Designing a nanobody against the bacterial toxin RelE

The site on RelE, a bacterial addiction module toxin, poses a mixed chemical problem. An exposed strand edge offers backbone hydrogen bonds, while the helix beside it sets hydrophobic side chains close to acidic ones. A binder has to cover the greasy surface without burying charges that have no partner. All structures and outcomes here come from a structural model, so they are plausible predictions that no experiment has checked.

The target sequence is: MRIRVTKRADAHIEQAAIWWEQNRPLSPGALDEELAEAFTLLISQPAIGAPALNAETRGVRRVHLARVHYYLYYRVRGEQIEVLALWHTSRGTSPPV

The starting nanobody is: EVQLQASGGGLVQAGGSLRLSCAASGSNSRVISMAWYRQSPGKERELVAKSRGGRLTYADSVKGRFTISNDAAKNTVDLQMNSLKPEDTAVYYCNALFLLRSGLVYSPKDVWGQGTQVTVSS

Predicted starting complex, target first:
């Protein structure tokens, strides 16, 4: 299994990383640590995430990055884990996956 | 390619001190965590100390005696070992978790360095 990140999800990760570095100076690498742990887990256990509750999306799962308050949305596509979004838990909307 | 280099081992009397260093070389990947493990003959490799995002973890057998720290000037993660005992005799290995990004592909990667021998005489 390998991690492929969509252009949209990559942009989400970049913006979250910039925000984290600027606004959480006591834990500047926390997001990157949570992402690396999540990717390691997903490679070994692709079905570990909860099904996304968006009725328009099939096969989409999410994992909770609890320490940094994000959901990581993904889908298994053959030998690849397609990362679709990184979405802050406080948002009132679902990501466009 | 990312490589790790452990150094600083040697022979020391019980009660003495040693400082080990682990340097990363190769790509500009992000280091997520670094850890020290040790292995004595006939035993499984065990965690000694780990640094992850400023959080430090120690094996119970070394708490209060060993300290893991970053040396930003040398780009190393060091293990200060005080009050050494004969049971600390082992080959010490450093390990790191990297997050590699190549285009739109992300890969977490565990890397192990070659070991450095620590021998504590009674």
């Amino acid at each position: 299994m390998r991690i492929r990140v969509t252009k949209r999800a990559d942009a989400h990760i970049e913006q979250a990383a910039i925000w984290w570095e600027q606004n959480r100076p006591l834990s500047p690498g926390a997001l990157d640590e949570e992402l690396a742990e999540a990717f390691t887990l997903l490679i070994s256990q692709p079905a570990i995430g909860a099904p996304a509750l968006n009725a328009e999306t099939r096969g989409v799962r999410r994992v909770h990055l609890a320490r940094v308050h994000y959901y990581l949305y993904y889908r298994v596509r053959g030998e690849q884990i397609e990362v679709l979004a990184l979405w802050h838990t406080s948002r009132g909307t679902s990501p466009p996956v | 390619e990312v490589q790790l280099q452990a150094s600083g081992g040697g022979l020391v009397q019980a009660g003495g001190s040693l400082r080990l260093s682990c340097a990363a070389s190769g790509s500009n990947s992000r280091v997520i965590s670094m850890a020290w493990y040790r292995q004595s003959p006939g035993k499984e490799r065990e965690l000694v100390a780990k640094s992850r995002g400023g959080r430090l973890t120690y094996a119970d057998s070394v708490k209060g005696r060993f300290t893991i720290s970053n040396d930003a000037a040398k780009n190393t993660v060091d293990l200060q070992m005080n009050s050494l005992k004969p049971e600390d005799t082992a080959v010490y290995y450093c390990n790191a978790l990297f997050l590699l990004r190549s285009g739109l592909v992300y890969s977490p990667k565990d890397v192990w360095g070659q070991g450095t021998q620590v021998t504590v005489s009674s």

Residues are numbered sequentially along each chain, not by an antibody scheme. The nanobody's CDR3 loop pairs with the target's strand at Ile3 and Val5, while CDR1 and CDR2 face the helix running from Asp32 to Ile43. Mutations are always in the binder. Each mutant is built on and compared with the reference, the best design so far.

The first mutant changes serine 33 to alanine in CDR1, where the serine makes no lasting contact with RelE. The modelled interface deteriorates sharply, and the binder can no longer be placed reliably. Target contacts do not explain this; the hydroxyl may support the nanobody's own structure.

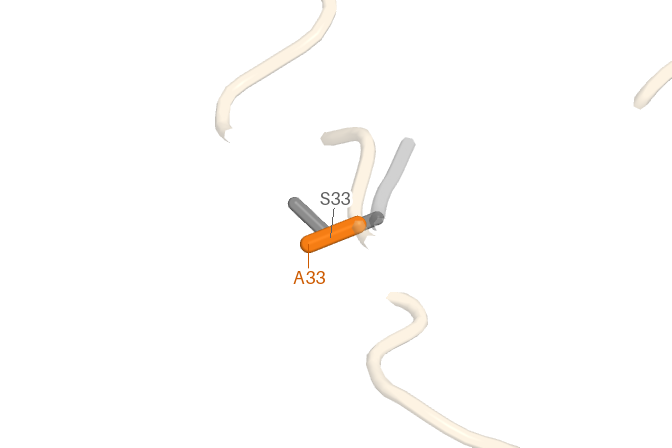
Serine 33 to alanine on the reference pose, with no target residue near enough to draw; close-ups show old side chains in gray, new ones in orange and target residues in blue. Here and below, any dashes link polar atoms that lie close in one sampled model; the discussion ignores those that don't recur across predictions.

Next comes leucine 99 to isoleucine, at a CDR3 position resting against the target's Ala36 and Phe39. This is predicted to impair binding severely, leaving no dependable binding geometry. Isoleucine is just as hydrophobic but branches nearer the backbone, so shape is the likely issue.

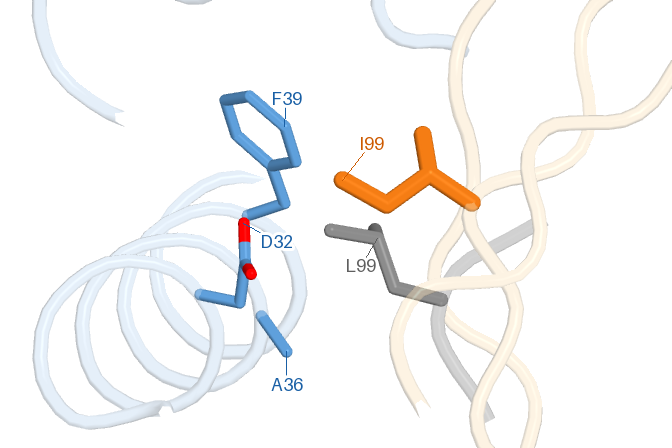
Leucine 99 to isoleucine, with target Asp32, Ala36 and Phe39.

One mutant combines arginine 52 to tryptophan, arginine 55 to glutamate and leucine 104 to glutamate. Arg52 forms salt bridges with the target's Glu33 and Glu37, and both arginines lie near its like-charged Arg67. Leu104 pairs its backbone with target Val5 and touches Val5, Lys7 and Asp10. Predicted binding falls steeply, and the complex becomes uncertain. Lost salt bridges and a new acid beside Asp10 could both contribute.

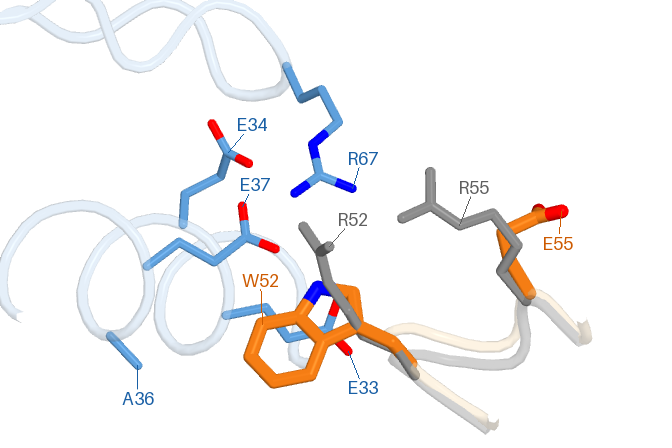
Arginine 52 to tryptophan and arginine 55 to glutamate on the reference pose, with target Glu33, Glu37 and Arg67.

Within CDR3, another mutant changes arginine 101 to histidine, leucine 104 to tyrosine and tyrosine 106 to valine. Arg101 forms salt bridges with the target's Asp10 and Glu14, and Leu104 lies along its strand. Tyr106 pairs its backbone with target Ile3, covers Ile3, Val5 and Phe39, and hydrogen bonds to Asp10. The modelled interface deteriorates badly, with no trustworthy placement. Valine probably cannot fill the ring's space, though the other mutations may matter too.

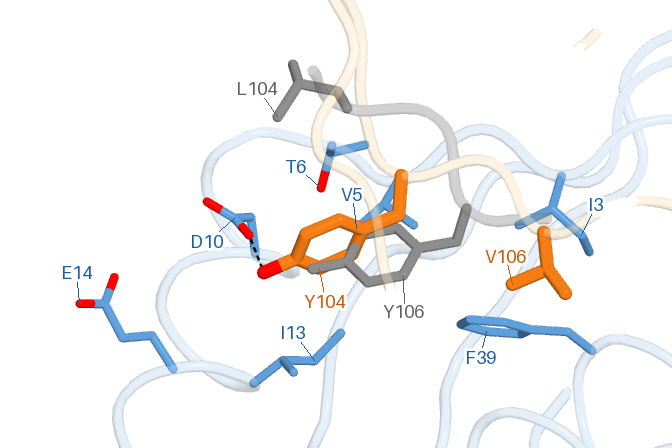
Leucine 104 to tyrosine and tyrosine 106 to valine, with target Ile3, Val5, Asp10 and Phe39.

Isoleucine 32 to glutamate is then paired with leucine 104 to glutamate. The binder's Ile32 touches the target's Asp32, Glu33 and Ala36, and Leu104 touches Val5, Lys7 and Asp10. The pair is predicted to diminish binding greatly, and no reliable complex emerges. Both new carboxylates would sit near target acids, making repulsion a plausible cause.

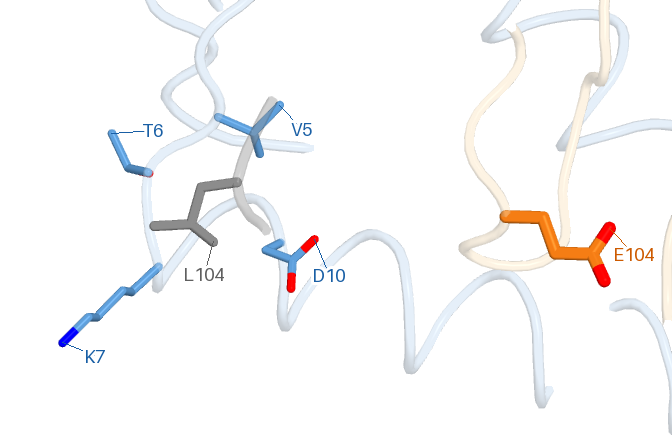
Leucine 104 to glutamate on the reference pose, with target Val5, Lys7 and Asp10.

The same two contact positions take isoleucine 32 to leucine and leucine 104 to glycine, along with lysine 109 to glutamate at a CDR3 position with no steady partner. Predicted binding is far weaker, and the binder's position is unresolved. Glycine removes the cover over target Val5 and may loosen the paired strand, but its effect is not isolated.

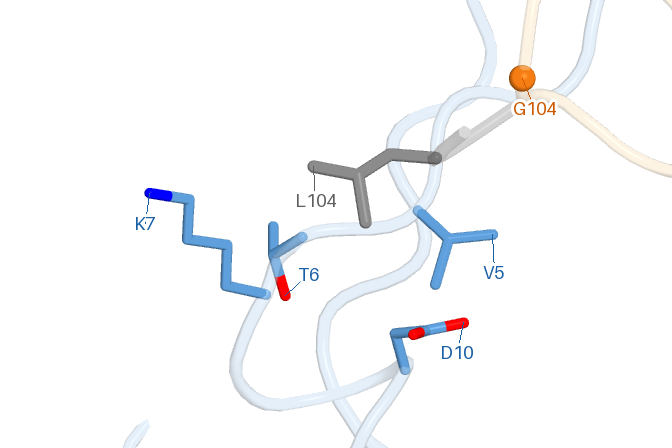
Leucine 104 to glycine on the reference pose, with target Val5, Lys7 and Asp10.

The next mutant changes arginine 52 to leucine and proline 108 to threonine. Arg52 bridges to the target's Glu33 and Glu37, while Pro108 in CDR3 lies against Phe39 and Ile43. The modelled interface improves, and this becomes the reference. The binder shifts: Thr108 meets the target's Thr40 and Ile43, and Leu52 has no steady partner. Binder Ile32 leaves Asp32 and Glu33 and gains Thr40, Arg30 reaches Ala36, and Gly53 loses its backbone hydrogen bond to Glu33. The new seating may suit the helix better, although neither mutation can be credited alone.

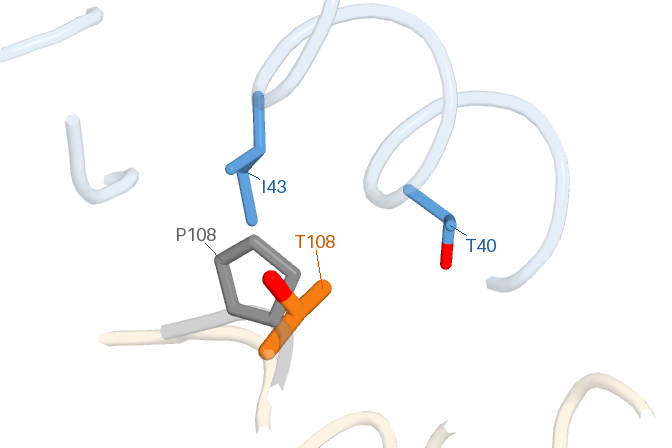
Proline 108 to threonine, with the old binder laid onto the new pose beside target Thr40 and Ile43.

Isoleucine 32 to glutamine, glycine 53 to alanine and arginine 101 to glutamine come together. Ile32 now contacts the target's Ala36 and Thr40, while Gly53 only grazes Glu37 and Arg101 only grazes Asp10. The combination is predicted to boost binding and is carried forward. Gln32 keeps both contacts and adds a hydrogen bond to Thr40, Ala53 still grazes Glu37, and Gln101 has no lasting contact. The new hydrogen bond is the most visible explanation, though not an isolated one.

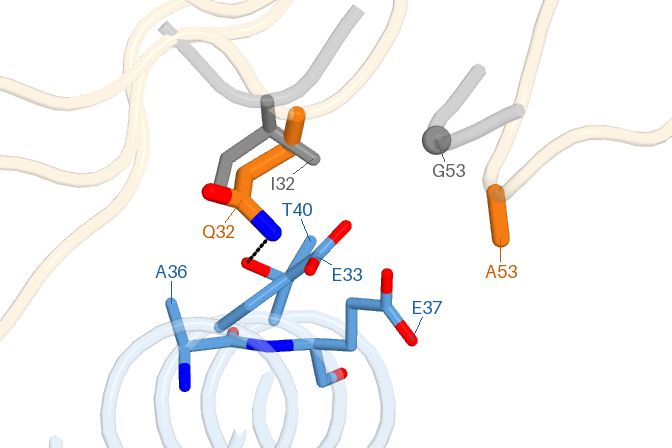
Isoleucine 32 to glutamine and glycine 53 to alanine, with target Ala36, Glu37 and Thr40.

Leucine 99 to isoleucine is tried on this reference, where the leucine still touches the target's Ala36 and Phe39. The modelled interface deteriorates drastically, and the binder cannot be positioned with confidence. The same result in two backgrounds suggests that this spot needs leucine's particular shape.

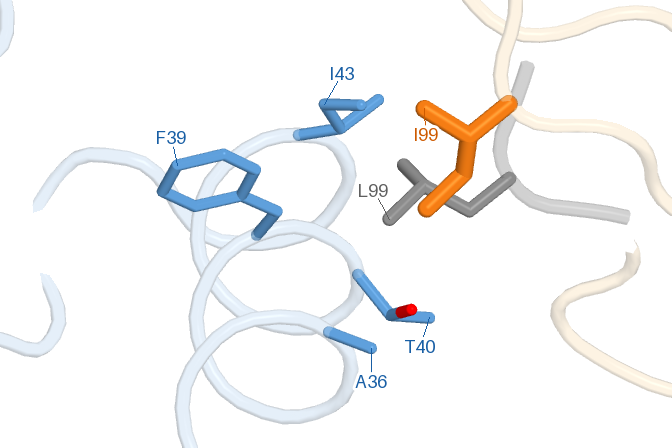
Leucine 99 to isoleucine, with target Ala36, Phe39, Thr40 and Ile43.

Another mutant changes glutamine 32 to leucine and alanine 53 to glycine. Gln32 touches the target's Ala36 and hydrogen bonds to Thr40, and Ala53 brushes Glu37. These mutations are predicted to impair binding strongly. Leu32 still touches Ala36 and Thr40 but cannot make the hydrogen bond, while Gly53 brushes Glu37 as before. This supports a role for the glutamine amide, although glycine's flexibility could also be costly.

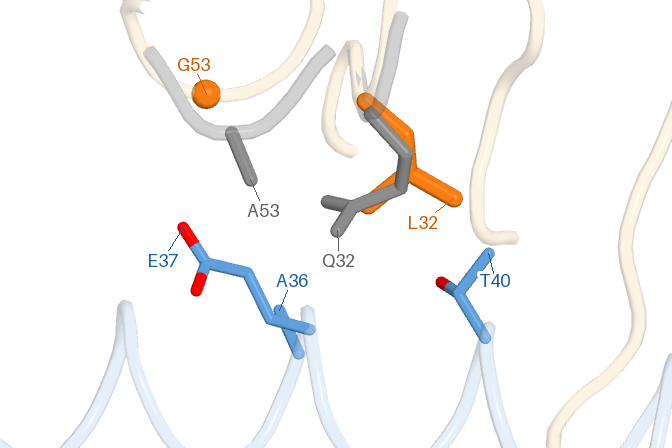
Glutamine 32 to leucine and alanine 53 to glycine, with target Ala36, Glu37 and Thr40.

Threonine 108 to glutamate alters the residue lying against the target's Thr40 and Ile43. A large drop in binding is predicted. Glu108 keeps Ile43 but loses Thr40, and a long, charged side chain probably suits this largely nonpolar patch less than compact threonine or proline.

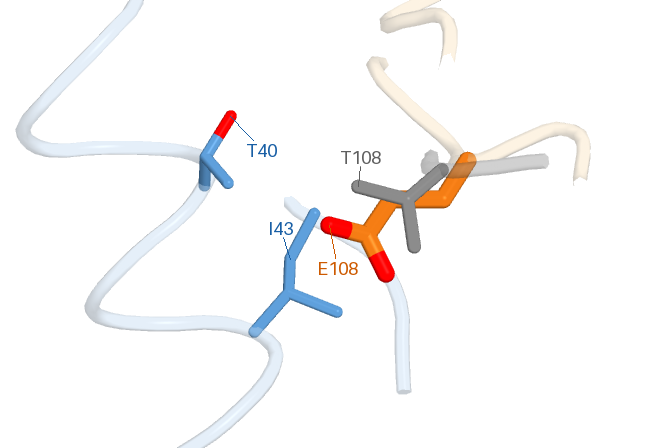
Threonine 108 to glutamate, with target Thr40 and Ile43.

Arginine 30 to aspartate is combined with leucine 104 to phenylalanine and tyrosine 106 to arginine. Arg30 touches the target's Ala36, Leu104 touches Val5 and Asp10, and Tyr106 covers Ile3, Val5 and Phe39. The modelled interface deteriorates heavily, with no credible arrangement of the two chains. Arg106 would push a charge into a hydrophobic patch and Asp30 would approach an acidic helix, so several causes are possible.

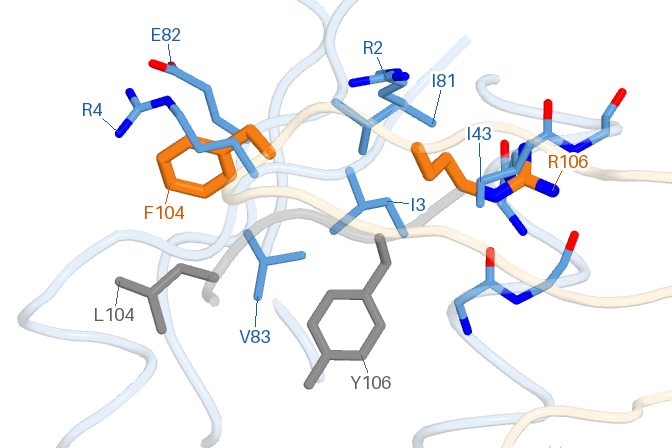
Tyrosine 106 to arginine and leucine 104 to phenylalanine on the reference pose, with target Ile3, Phe39 and Ile43.

Leucine 52 to arginine restores the original residue where leucine has no steady contact. It is predicted to improve binding, and the mutant becomes the reference. Arg52 forms a salt bridge with the target's Glu37, the likely source of the gain. In hindsight, the earlier paired improvement probably owed more to Thr108 than to Leu52.

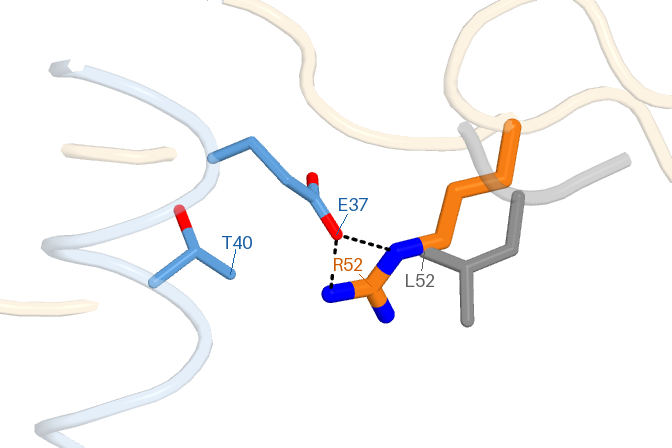
Leucine 52 to arginine, with target Glu37 and Thr40.

In CDR3, leucine 97 to isoleucine accompanies valine 105 to leucine. Leu97 skims the target's Thr40, and Val105 rests on Arg2. Predicted binding is essentially unchanged, so the reference stays. Ile97 still skims Thr40, and Leu105 contacts Arg4 instead. Binder Ala53 settles against Glu37 while Gln32 loses its hydrogen bond to Thr40, so gains and losses may cancel.

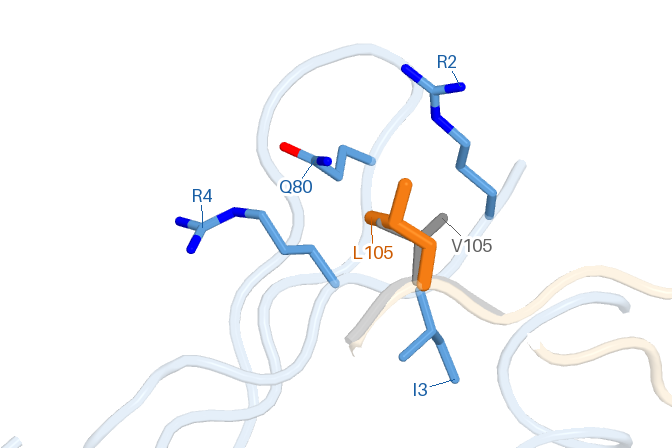
Valine 105 to leucine, with target Arg2, Ile3 and Arg4.

A further mutant changes alanine 53 to tyrosine, tyrosine 106 to glycine and serine 107 to threonine. Ala53 lightly touches the target's Glu37, Ser107 lightly touches Arg2 and Ile43, and Tyr106 covers Ile3, Val5 and Phe39. The set is predicted to diminish binding sharply, leaving the complex poorly defined. Losing the ring at 106 is the likeliest cause, though a bulky Tyr53 could also crowd the helix.

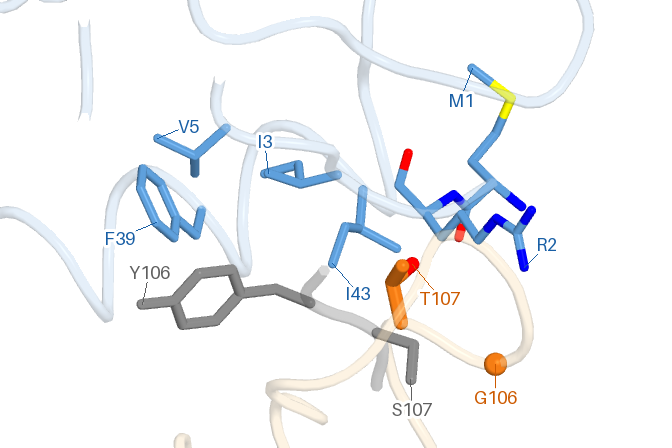
Tyrosine 106 to glycine and serine 107 to threonine on the reference pose, with target Arg2, Ile3, Val5, Phe39 and Ile43.

Glutamine 32 to tyrosine is paired with leucine 104 to valine. Gln32 hydrogen bonds to the target's Thr40 and the backbone of Ala36, while Leu104 lies against Val5 and Asp10. The modelled interface deteriorates greatly, and no dependable placement remains. Tyrosine may be too large to reproduce the amide's bonds, and valine too short to replace leucine.

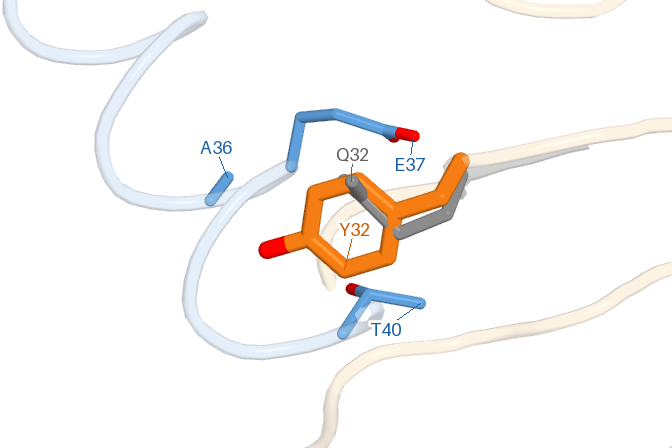
Glutamine 32 to tyrosine on the reference pose, with target Ala36, Glu37 and Thr40.

The best design overall is the reference with Arg52 restored. It differs from the start by isoleucine 32 to glutamine, glycine 53 to alanine, arginine 101 to glutamine and proline 108 to threonine. Its interface is modelled with confidence, and it is predicted to bind far better than the starting nanobody.

Its sequence is: EVQLQASGGGLVQAGGSLRLSCAASGSNSRVQSMAWYRQSPGKERELVAKSRAGRLTYADSVKGRFTISNDAAKNTVDLQMNSLKPEDTAVYYCNALFLLQSGLVYSTKDVWGQGTQVTVSS

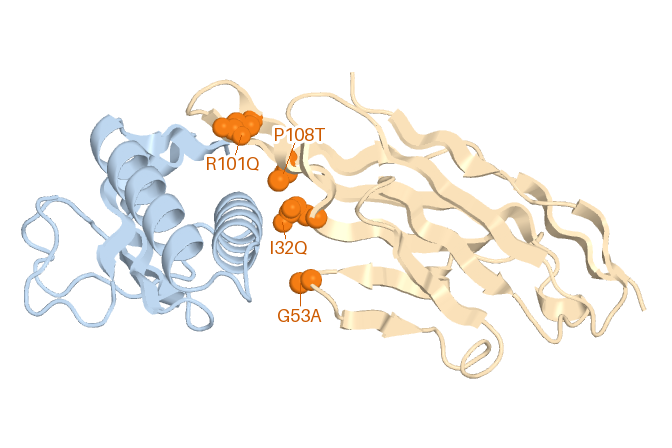
The final complex, with the target in pale blue, the binder in pale orange and side chains that differ from the start as orange spheres.

The predictions favor a CDR3 that pairs with the target's strand through the backbones of Leu104 and Tyr106, with leucine covering Val5 and the aromatic ring covering Ile3, Val5 and Phe39. Every mutant altering either residue fares much worse, although each also carries other mutations. Between them, valine or leucine appears acceptable at binder position 105.

Along the helix, the predictions favor Leu99 against the target's Ala36 and Phe39, a compact, uncharged Thr108 against Thr40 and Ile43, a hydrogen-bonding Gln32 at Ala36 and Thr40, and a positive Arg52 opposite Glu37. Binder Arg30 adds contact with Glu33 and Ala36. They argue against isoleucine at binder position 99, glutamate at 108 and alanine in place of Ser33, and, less directly, against new acids facing the target's acidic residues.